# Side-chain swaps in a minibinder for an ArsR family regulator

The target is a DNA-binding transcriptional regulator of the ArsR family from Actinomycetospora.

Target sequence: MGHGTDGNTPTLSKDAVDAVARTMHALSTPSRVHLLLRLREEARTVGELVADVGMEQSAVSHQLRVLRHLGLVVGERDGRQIRYRLHDEHVAQLLDEAVFHVEHLTTGRVDP

Starting binder sequence: MSKAEFERLYKEAAGVGFYLAYMFDDQGDDRNMDRVKARANRVNKTRDPELLKRFIAFLPEMERKAAQ

Predicted structure:
């Protein structure tokens, strides 16, 4: 049944609007964006993310739990660790478009 | 123990701890999730090698509980 059906596309439900807003709100925190961009590159454990972003391990774990509950990341058991990745290709595309847009703003002024 | 040795052991043990917290969260077991997180956080804040050893010893029991 209808992922992206025409019935759902023209008239978003209140629940769908609220869910989109929560998703966009999650992206308003630089540390969460940093974590998501690292996961966009490659699936990573908490320990690997700590090394990448310079946050304390408990803080990284907390942010990943928030992101997981919002449906932006998933974890898979990897021995006695969790390997995190972006939830799906839609999250990846959202991040790519955000990065691309910002790059246009900072570099596109020089050469259209 | 050295600072580097503590750091290596802590990162490994906390990795297991936060993996268990993830499993307990998925099970709706907030009590055990919170217990594991609190112990990991206490070791991090105190940097006490004795608390680190106790945390490492605590993990197998939690691992058995998470497997249920």
């Amino acid at each position: 049944m209808g992922h992206g059906t025409d019935g759902n596309t023209p008239t978003l439900s209140k629940d769908a609007v609220d869910a989109v807003a929560r998703t966009m709100h999650a992206l308003s925190t630089p540390s969460r964006v940093h974590l998501l961009l690292r996961l966009r590159e490659e699936a990573r454990t908490v320990g690997e993310l700590v090394a990448d972003v310079g946050m304390e391990q408990s803080a990284v774990s907390h942010q990943l739990r928030v992101l997981r509950h919002l449906g932006l990341v998933v974890g898979e058991r990897d021995g006695r660790q969790i390997r995190y990745r972006l939830h799906d290709e839609h999250v990846a595309q959202l991040l790519d478009e955000a990065v691309f847009h910002v790059e246009h703003l900072t570099t596109g002024r020089v050469d259209p | 123990m050295s600072k580097a040795e503590f750091e290596r052991l802590y990162k490994e043990a906390a990795g297991v701890g936060f993996y268990l917290a993830y499993m307990f969260d998925d099970q709706g077991d907030d009590r055990n999730m919170d217990r594991v997180k609190a112990r990991a956080n206490r070791v991090n804040k105190t940097r006490d090698p004795e608390l680190l050893k106790r945390f490492i010893a605590f993990l197998p029991e939690m691992e058995r509980k998470a497997a249920q």

All structures here are predicted, and each outcome comes from comparing those predictions, not from measurement.

## 1. Val16Asp

Val16Asp scores below the parent sequence, which here is the starting binder. Valine, in the binder's first helix, rests against target Arg80, whereas the mutant cannot be placed reliably. Aspartate might seem a natural partner for arginine, but nonpolar contact with the arginine's long stem may matter more here.

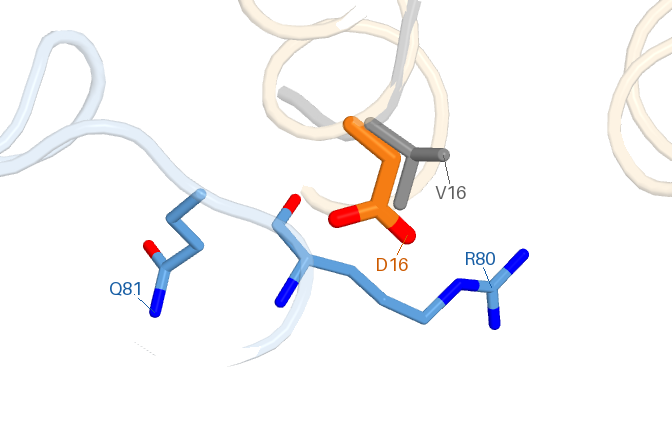
Val16Asp overlaid on the parent pose near target Arg80 and Gln81, with the old side chain gray, the new one orange and target residues blue. The close-ups each come from a single predicted structure, whose polar contacts are dashed; the text follows the consensus of the predictions, so the two can differ.

## 2. Tyr22Met

With Tyr22Met, predicted affinity decreases. This first-helix tyrosine lies against target Arg68, Gly75, Ile82 and Tyr84 and hydrogen-bonds to the Gly75 backbone. The mutant's position is uncertain, perhaps because methionine offers neither a ring nor a hydrogen-bond donor in its side chain.

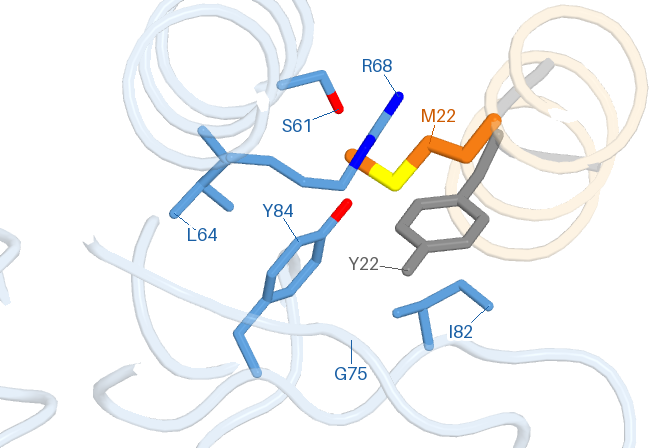
Tyr22Met overlaid on the parent pose, near target Arg68, Gly75, Ile82 and Tyr84.

## 3. Gly15Asp/Tyr22Gln

Gly15Asp/Tyr22Gln comes out far ahead in the prediction and becomes the parent sequence. In the first helix, Gly15 only grazes target Gln57 and Arg80, while Asp15 settles against Gln81. Gln22 loses Tyr84 but keeps the Gly75 backbone bond and adds a hydrogen bond to Arg68.

Elsewhere, binder Tyr10 and Lys37 gain hydrogen bonds to target Gln57 and Ser61, respectively, and binder Asp30 gains a salt bridge to Arg65. This mutant alone cannot show which swap is responsible.

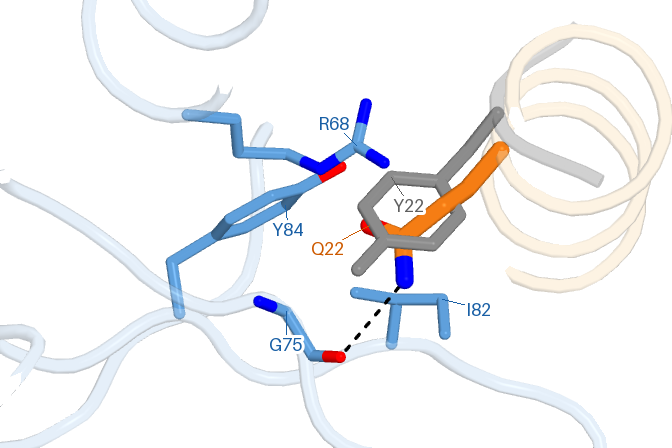
Tyr22Gln beside target Arg68, Gly75, Ile82 and Tyr84.

## 4. Gln22Asp/Asp26Leu

The calculation strongly disfavors Gln22Asp/Asp26Leu and finds no dependable placement for it. Both sites are in the first helix. Aspartate cannot donate a side-chain hydrogen bond to the target's Gly75 backbone, and leucine cannot keep Asp26's salt bridge to Arg68. Either change could be costly.

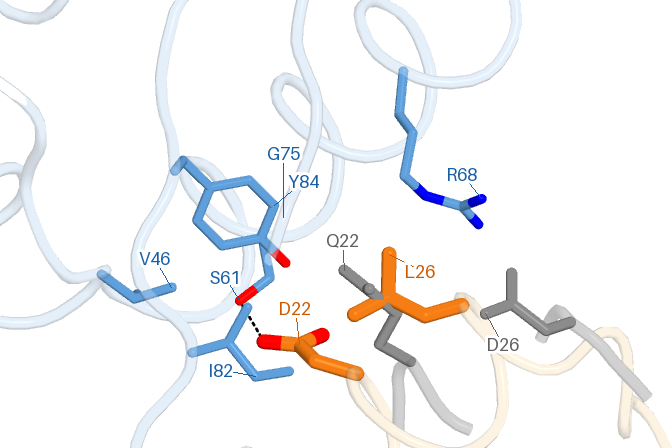
Gln22Asp/Asp26Leu near target Arg68, Gly75, Ile82 and Tyr84.

## 5. Met33Tyr

Met33Tyr comes out behind the parent sequence in the prediction. From the binder's second helix, both methionine and tyrosine lean on target Arg65, so the contacts do not explain the drop.

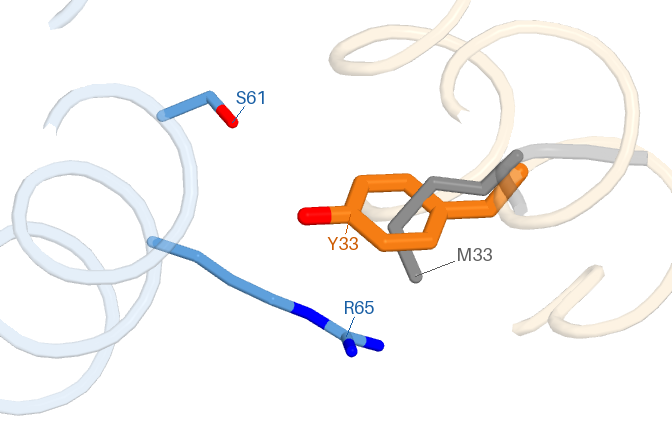
Met33Tyr beside target Ser61 and Arg65.

## 6. Asp15Glu/Phe18Tyr

Predicted affinity decreases sharply with Asp15Glu/Phe18Tyr. In the parent's first helix, Asp15 meets target Gln81, and Phe18 nestles against Val46, Gln57 and Ser61. The mutant has no trustworthy docking position. Both swaps lengthen a side chain, so crowding is plausible, though neither can be singled out.

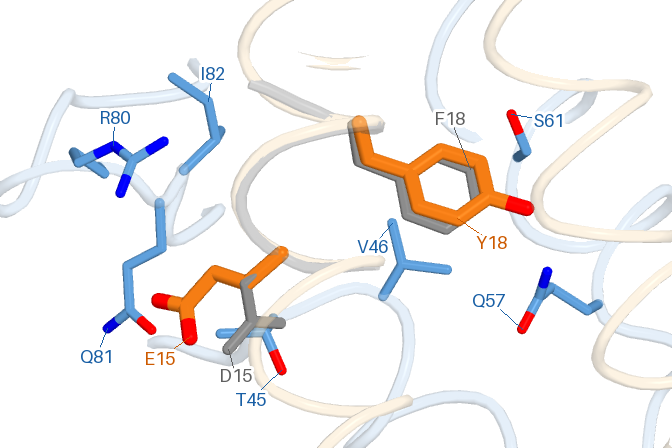
Asp15Glu/Phe18Tyr overlaid on the parent pose, near target Val46, Gln57, Ser61 and Gln81.

## 7. Phe18Met/Asp25Gln

Phe18Met/Asp25Gln scores far below the parent sequence, and its placement is unresolved. Methionine removes the ring that meets target Val46. Farther along the first helix, glutamine removes the charge of Asp25, which forms salt bridges with target Arg65 and Arg68 and also hydrogen-bonds to His69. Lost shape, lost charge or both could be responsible.

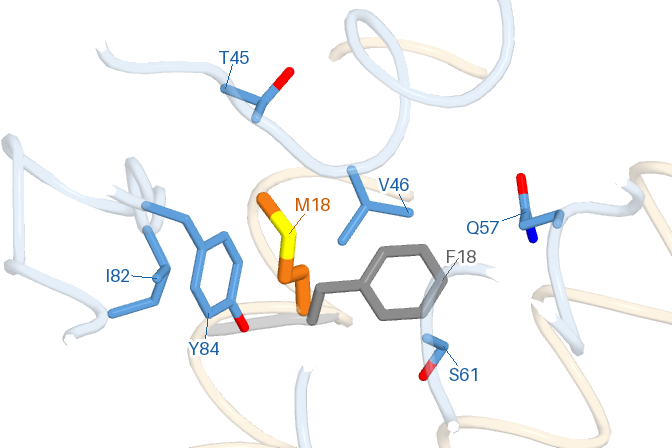
Phe18Met overlaid on the parent pose, near target Val46, Gln57 and Ser61.

## 8. Asn41Asp

Asn41Asp is disfavored by the calculation. The second-helix asparagine hydrogen-bonds to target Gln57 and sits against Ser58, while aspartate only brushes them. Their shapes are nearly identical, which suggests that a negative charge suits this neutral patch poorly.

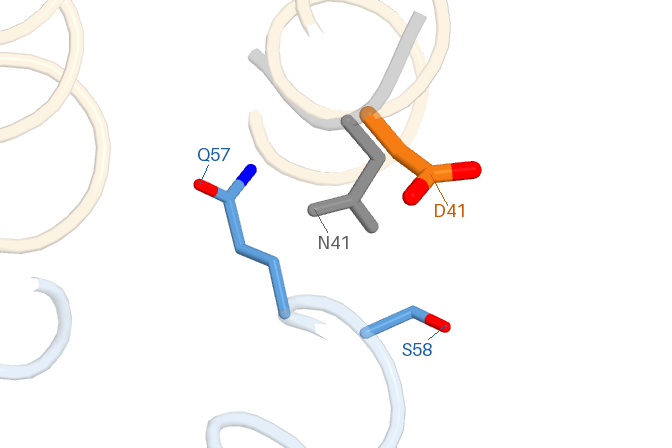
Asn41Asp beside target Gln57 and Ser58.

## 9. Gln22Tyr

Gln22Tyr scores far above the parent sequence and replaces it. Tyrosine keeps glutamine's hydrogen bonds to target Arg68 and the Gly75 backbone, still touches Ile82, and regains Tyr84. Its ring probably fills the site more fully while preserving the polar contacts.

This binder differs from the starting one only by Gly15Asp, so that swap alone gives a large predicted gain. The glutamine in mutant 3 was in fact a handicap.

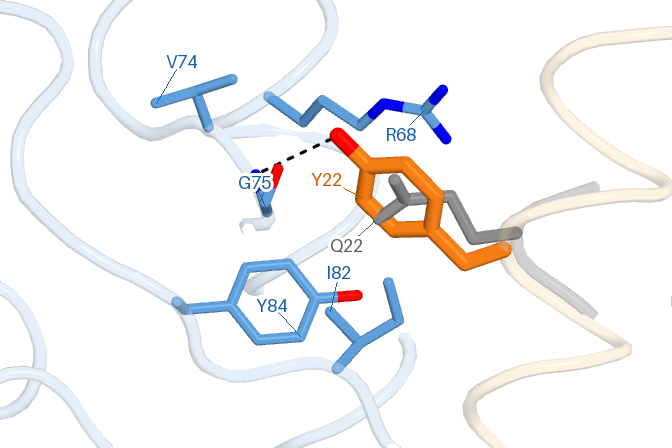
Gln22Tyr among target Arg68, Val74, Gly75, Ile82 and Tyr84.

## 10. Asp26Gln

Asp26Gln falls far behind in the prediction. Aspartate's salt bridge to target Arg68 is impossible for neutral glutamine, and the mutant cannot be docked with confidence. Negative charge appears important here, and its loss could also account for mutant 4.

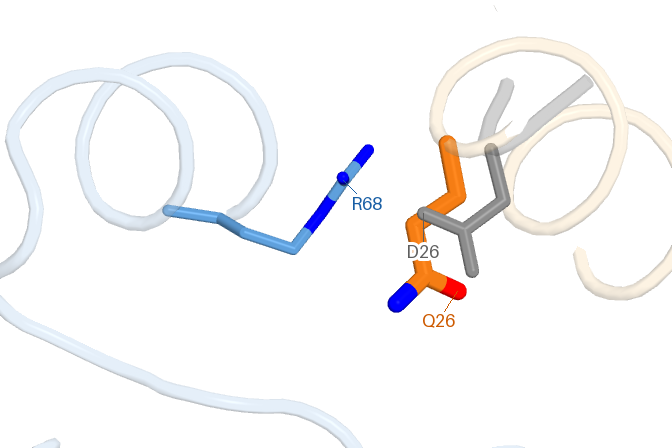
Asp26Gln beside target Arg68.

## 11. Tyr19Asp/Ala40Val

For Tyr19Asp/Ala40Val, predicted affinity decreases steeply, and the binding geometry becomes uncertain. Tyr19, in the first helix, hydrogen-bonds to target Arg77 and spreads across Arg80, Gln81 and Ile82, a surface too broad for aspartate to cover. Ala40, in the second helix, bonds to target Gln57 through its backbone, which a bulkier valine might displace. The two effects cannot be separated.

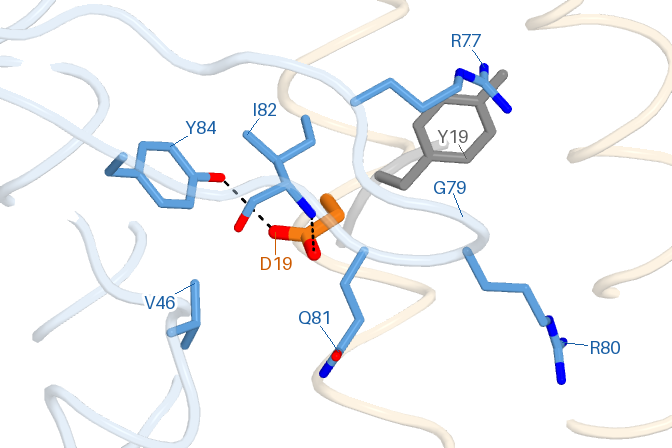
Tyr19Asp near target Arg77, Arg80, Gln81 and Ile82.

## 12. Tyr22Lys

Tyr22Lys is heavily disfavored by the calculation, with no reliable arrangement of the complex. Lysine gives up the ring that lies against target Ile82 and Tyr84. It would also bring positive charge close to Arg68, which probably repels it.

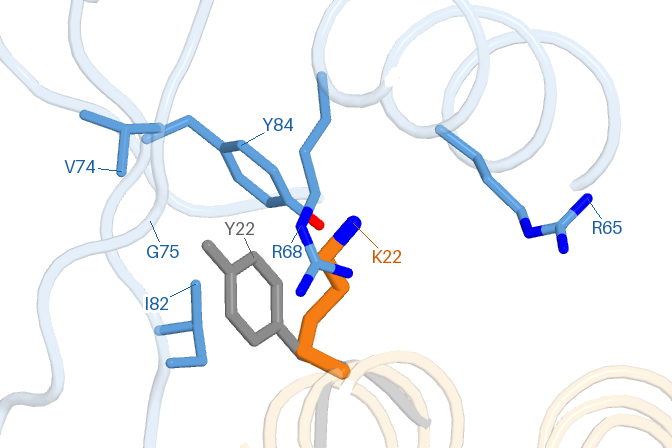
Tyr22Lys overlaid on the parent pose, near target Arg68, Gly75, Ile82 and Tyr84.

## 13. Val16Lys

Val16Lys scores below the parent sequence. Lysine still touches target Arg80, as valine does, but that arginine loses its salt bridge to Glu63 in the binder's third helix. The added positive charge may disturb the pair. Together with mutant 1, this suggests that position 16 is better left uncharged.

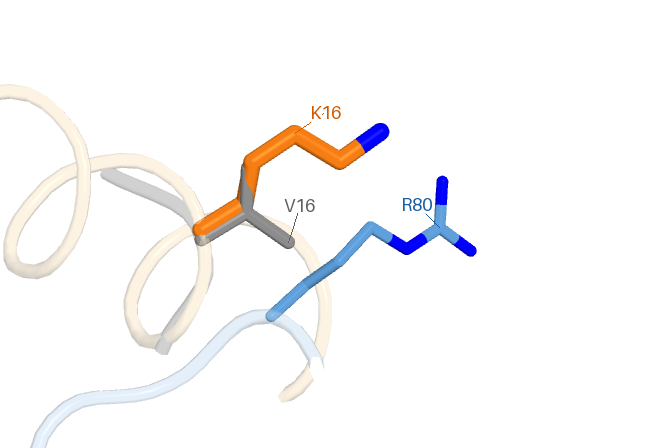
Val16Lys beside target Arg80.

## 14. Asp25Met/Asp30His

The prediction puts Asp25Met/Asp30His far behind and leaves its placement in doubt. In the parent, Asp25 engages target Arg65, Arg68 and His69, while Asp30 pairs with Arg65 from the second helix. Stripping negative charge from this basic patch is a likely cause, although each swap's share is unknown.

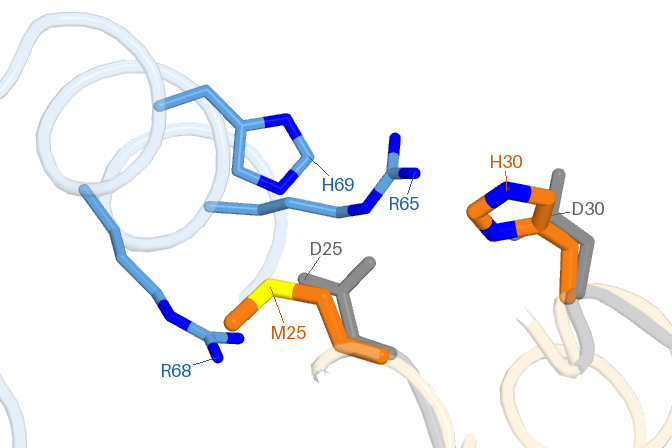
Asp25Met/Asp30His overlaid on the parent pose, near target Arg65, Arg68 and His69.

## 15. Asp15His

Predicted affinity decreases greatly with Asp15His. Histidine keeps the contact with target Gln81, but other binder residues shift: Tyr10 loses its hydrogen bond to Gln57, Phe18 trades Val46 for Ser58, and Tyr19 no longer lies against Arg77. The larger, mostly neutral ring may change how the whole first helix sits.

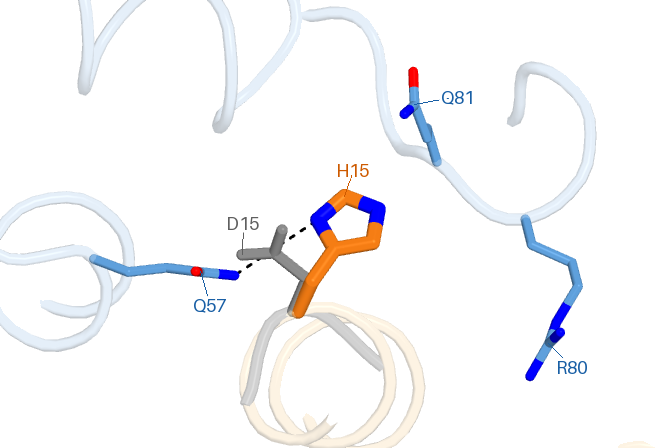
Asp15His near target Gln57, Arg80 and Gln81, with the parent overlaid on the mutant's pose.

## 16. Met23Ile

Met23Ile scores about level with the parent sequence, which is retained. This first-helix methionine only skims target Ile82, and isoleucine makes no consistent contact, so the position seems peripheral.

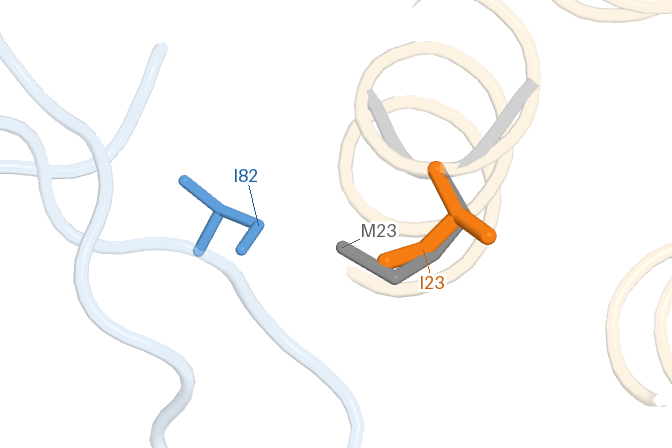
Met23Ile near target Ile82.

## 17. Asn41Phe

Predicted affinity increases with Asn41Phe, and the swap is kept. Phenylalanine gives up asparagine's hydrogen bond and instead covers target Gln57, Ser58 and Ser61. Binder Phe18 loses its contact with Ser61, and binder Ala40 loses its backbone bond to Gln57. The ring's broad contact apparently outweighs these losses, even on a polar surface.

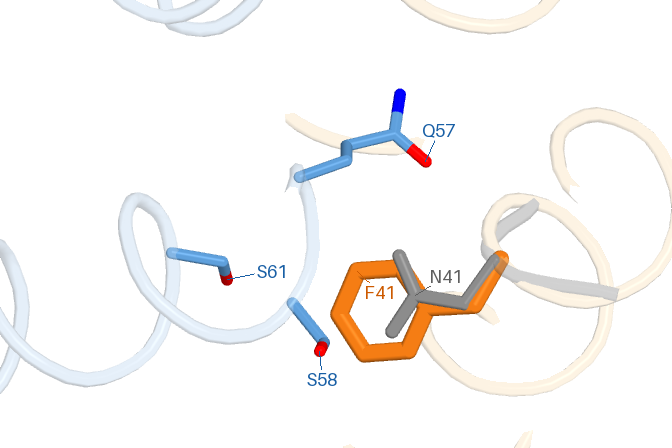
Asn41Phe beside target Gln57, Ser58 and Ser61.

## The resulting binder

The best design is mutant 17, which differs from the start by Gly15Asp/Asn41Phe. It scores far above the starting binder, and its interface is predicted with confidence.

Final binder sequence: MSKAEFERLYKEAADVGFYLAYMFDDQGDDRNMDRVKARAFRVNKTRDPELLKRFIAFLPEMERKAAQ

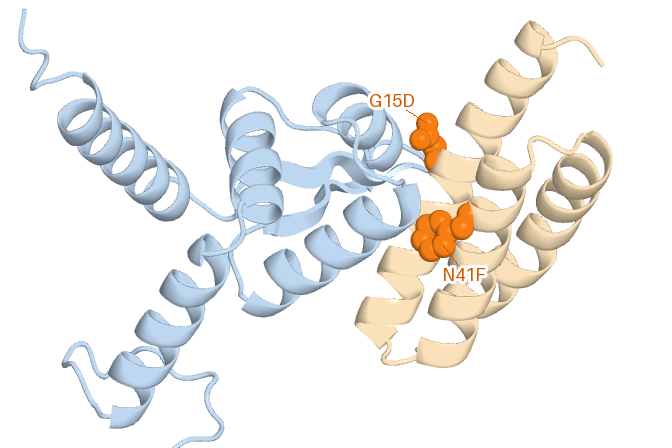
The final complex, with the target pale blue, the binder pale orange and the changed side chains, Asp15 and Phe41, as orange spheres.

## What this target wants from a binder

The predictions favor aromatic side chains across much of the interface. Binder Tyr22 combines a ring against target Ile82 and Tyr84 with hydrogen bonds to Arg68 and the Gly75 backbone, and it outperforms methionine, glutamine and lysine. Phe41 suits the neutral patch of target Gln57, Ser58 and Ser61. Binder Tyr19, against Arg77 and Ile82, and Phe18, against Val46, also look worth keeping, though they were changed only in double mutants.

They also favor acidic residues facing target Arg65 and Arg68. The evidence is clearest for binder Asp26, while that for Asp25 and Asp30 comes from paired swaps. Near target Arg80 and Gln81, the preferred arrangement is a short aspartate at binder position 15 and a nonpolar valine at 16, with Glu63 free to pair with the arginine.

The calculations argue against either charge at binder position 16, positive charge at 22, negative charge at 41, histidine at 15, tyrosine in place of Met33, and neutralizing the acidic cluster.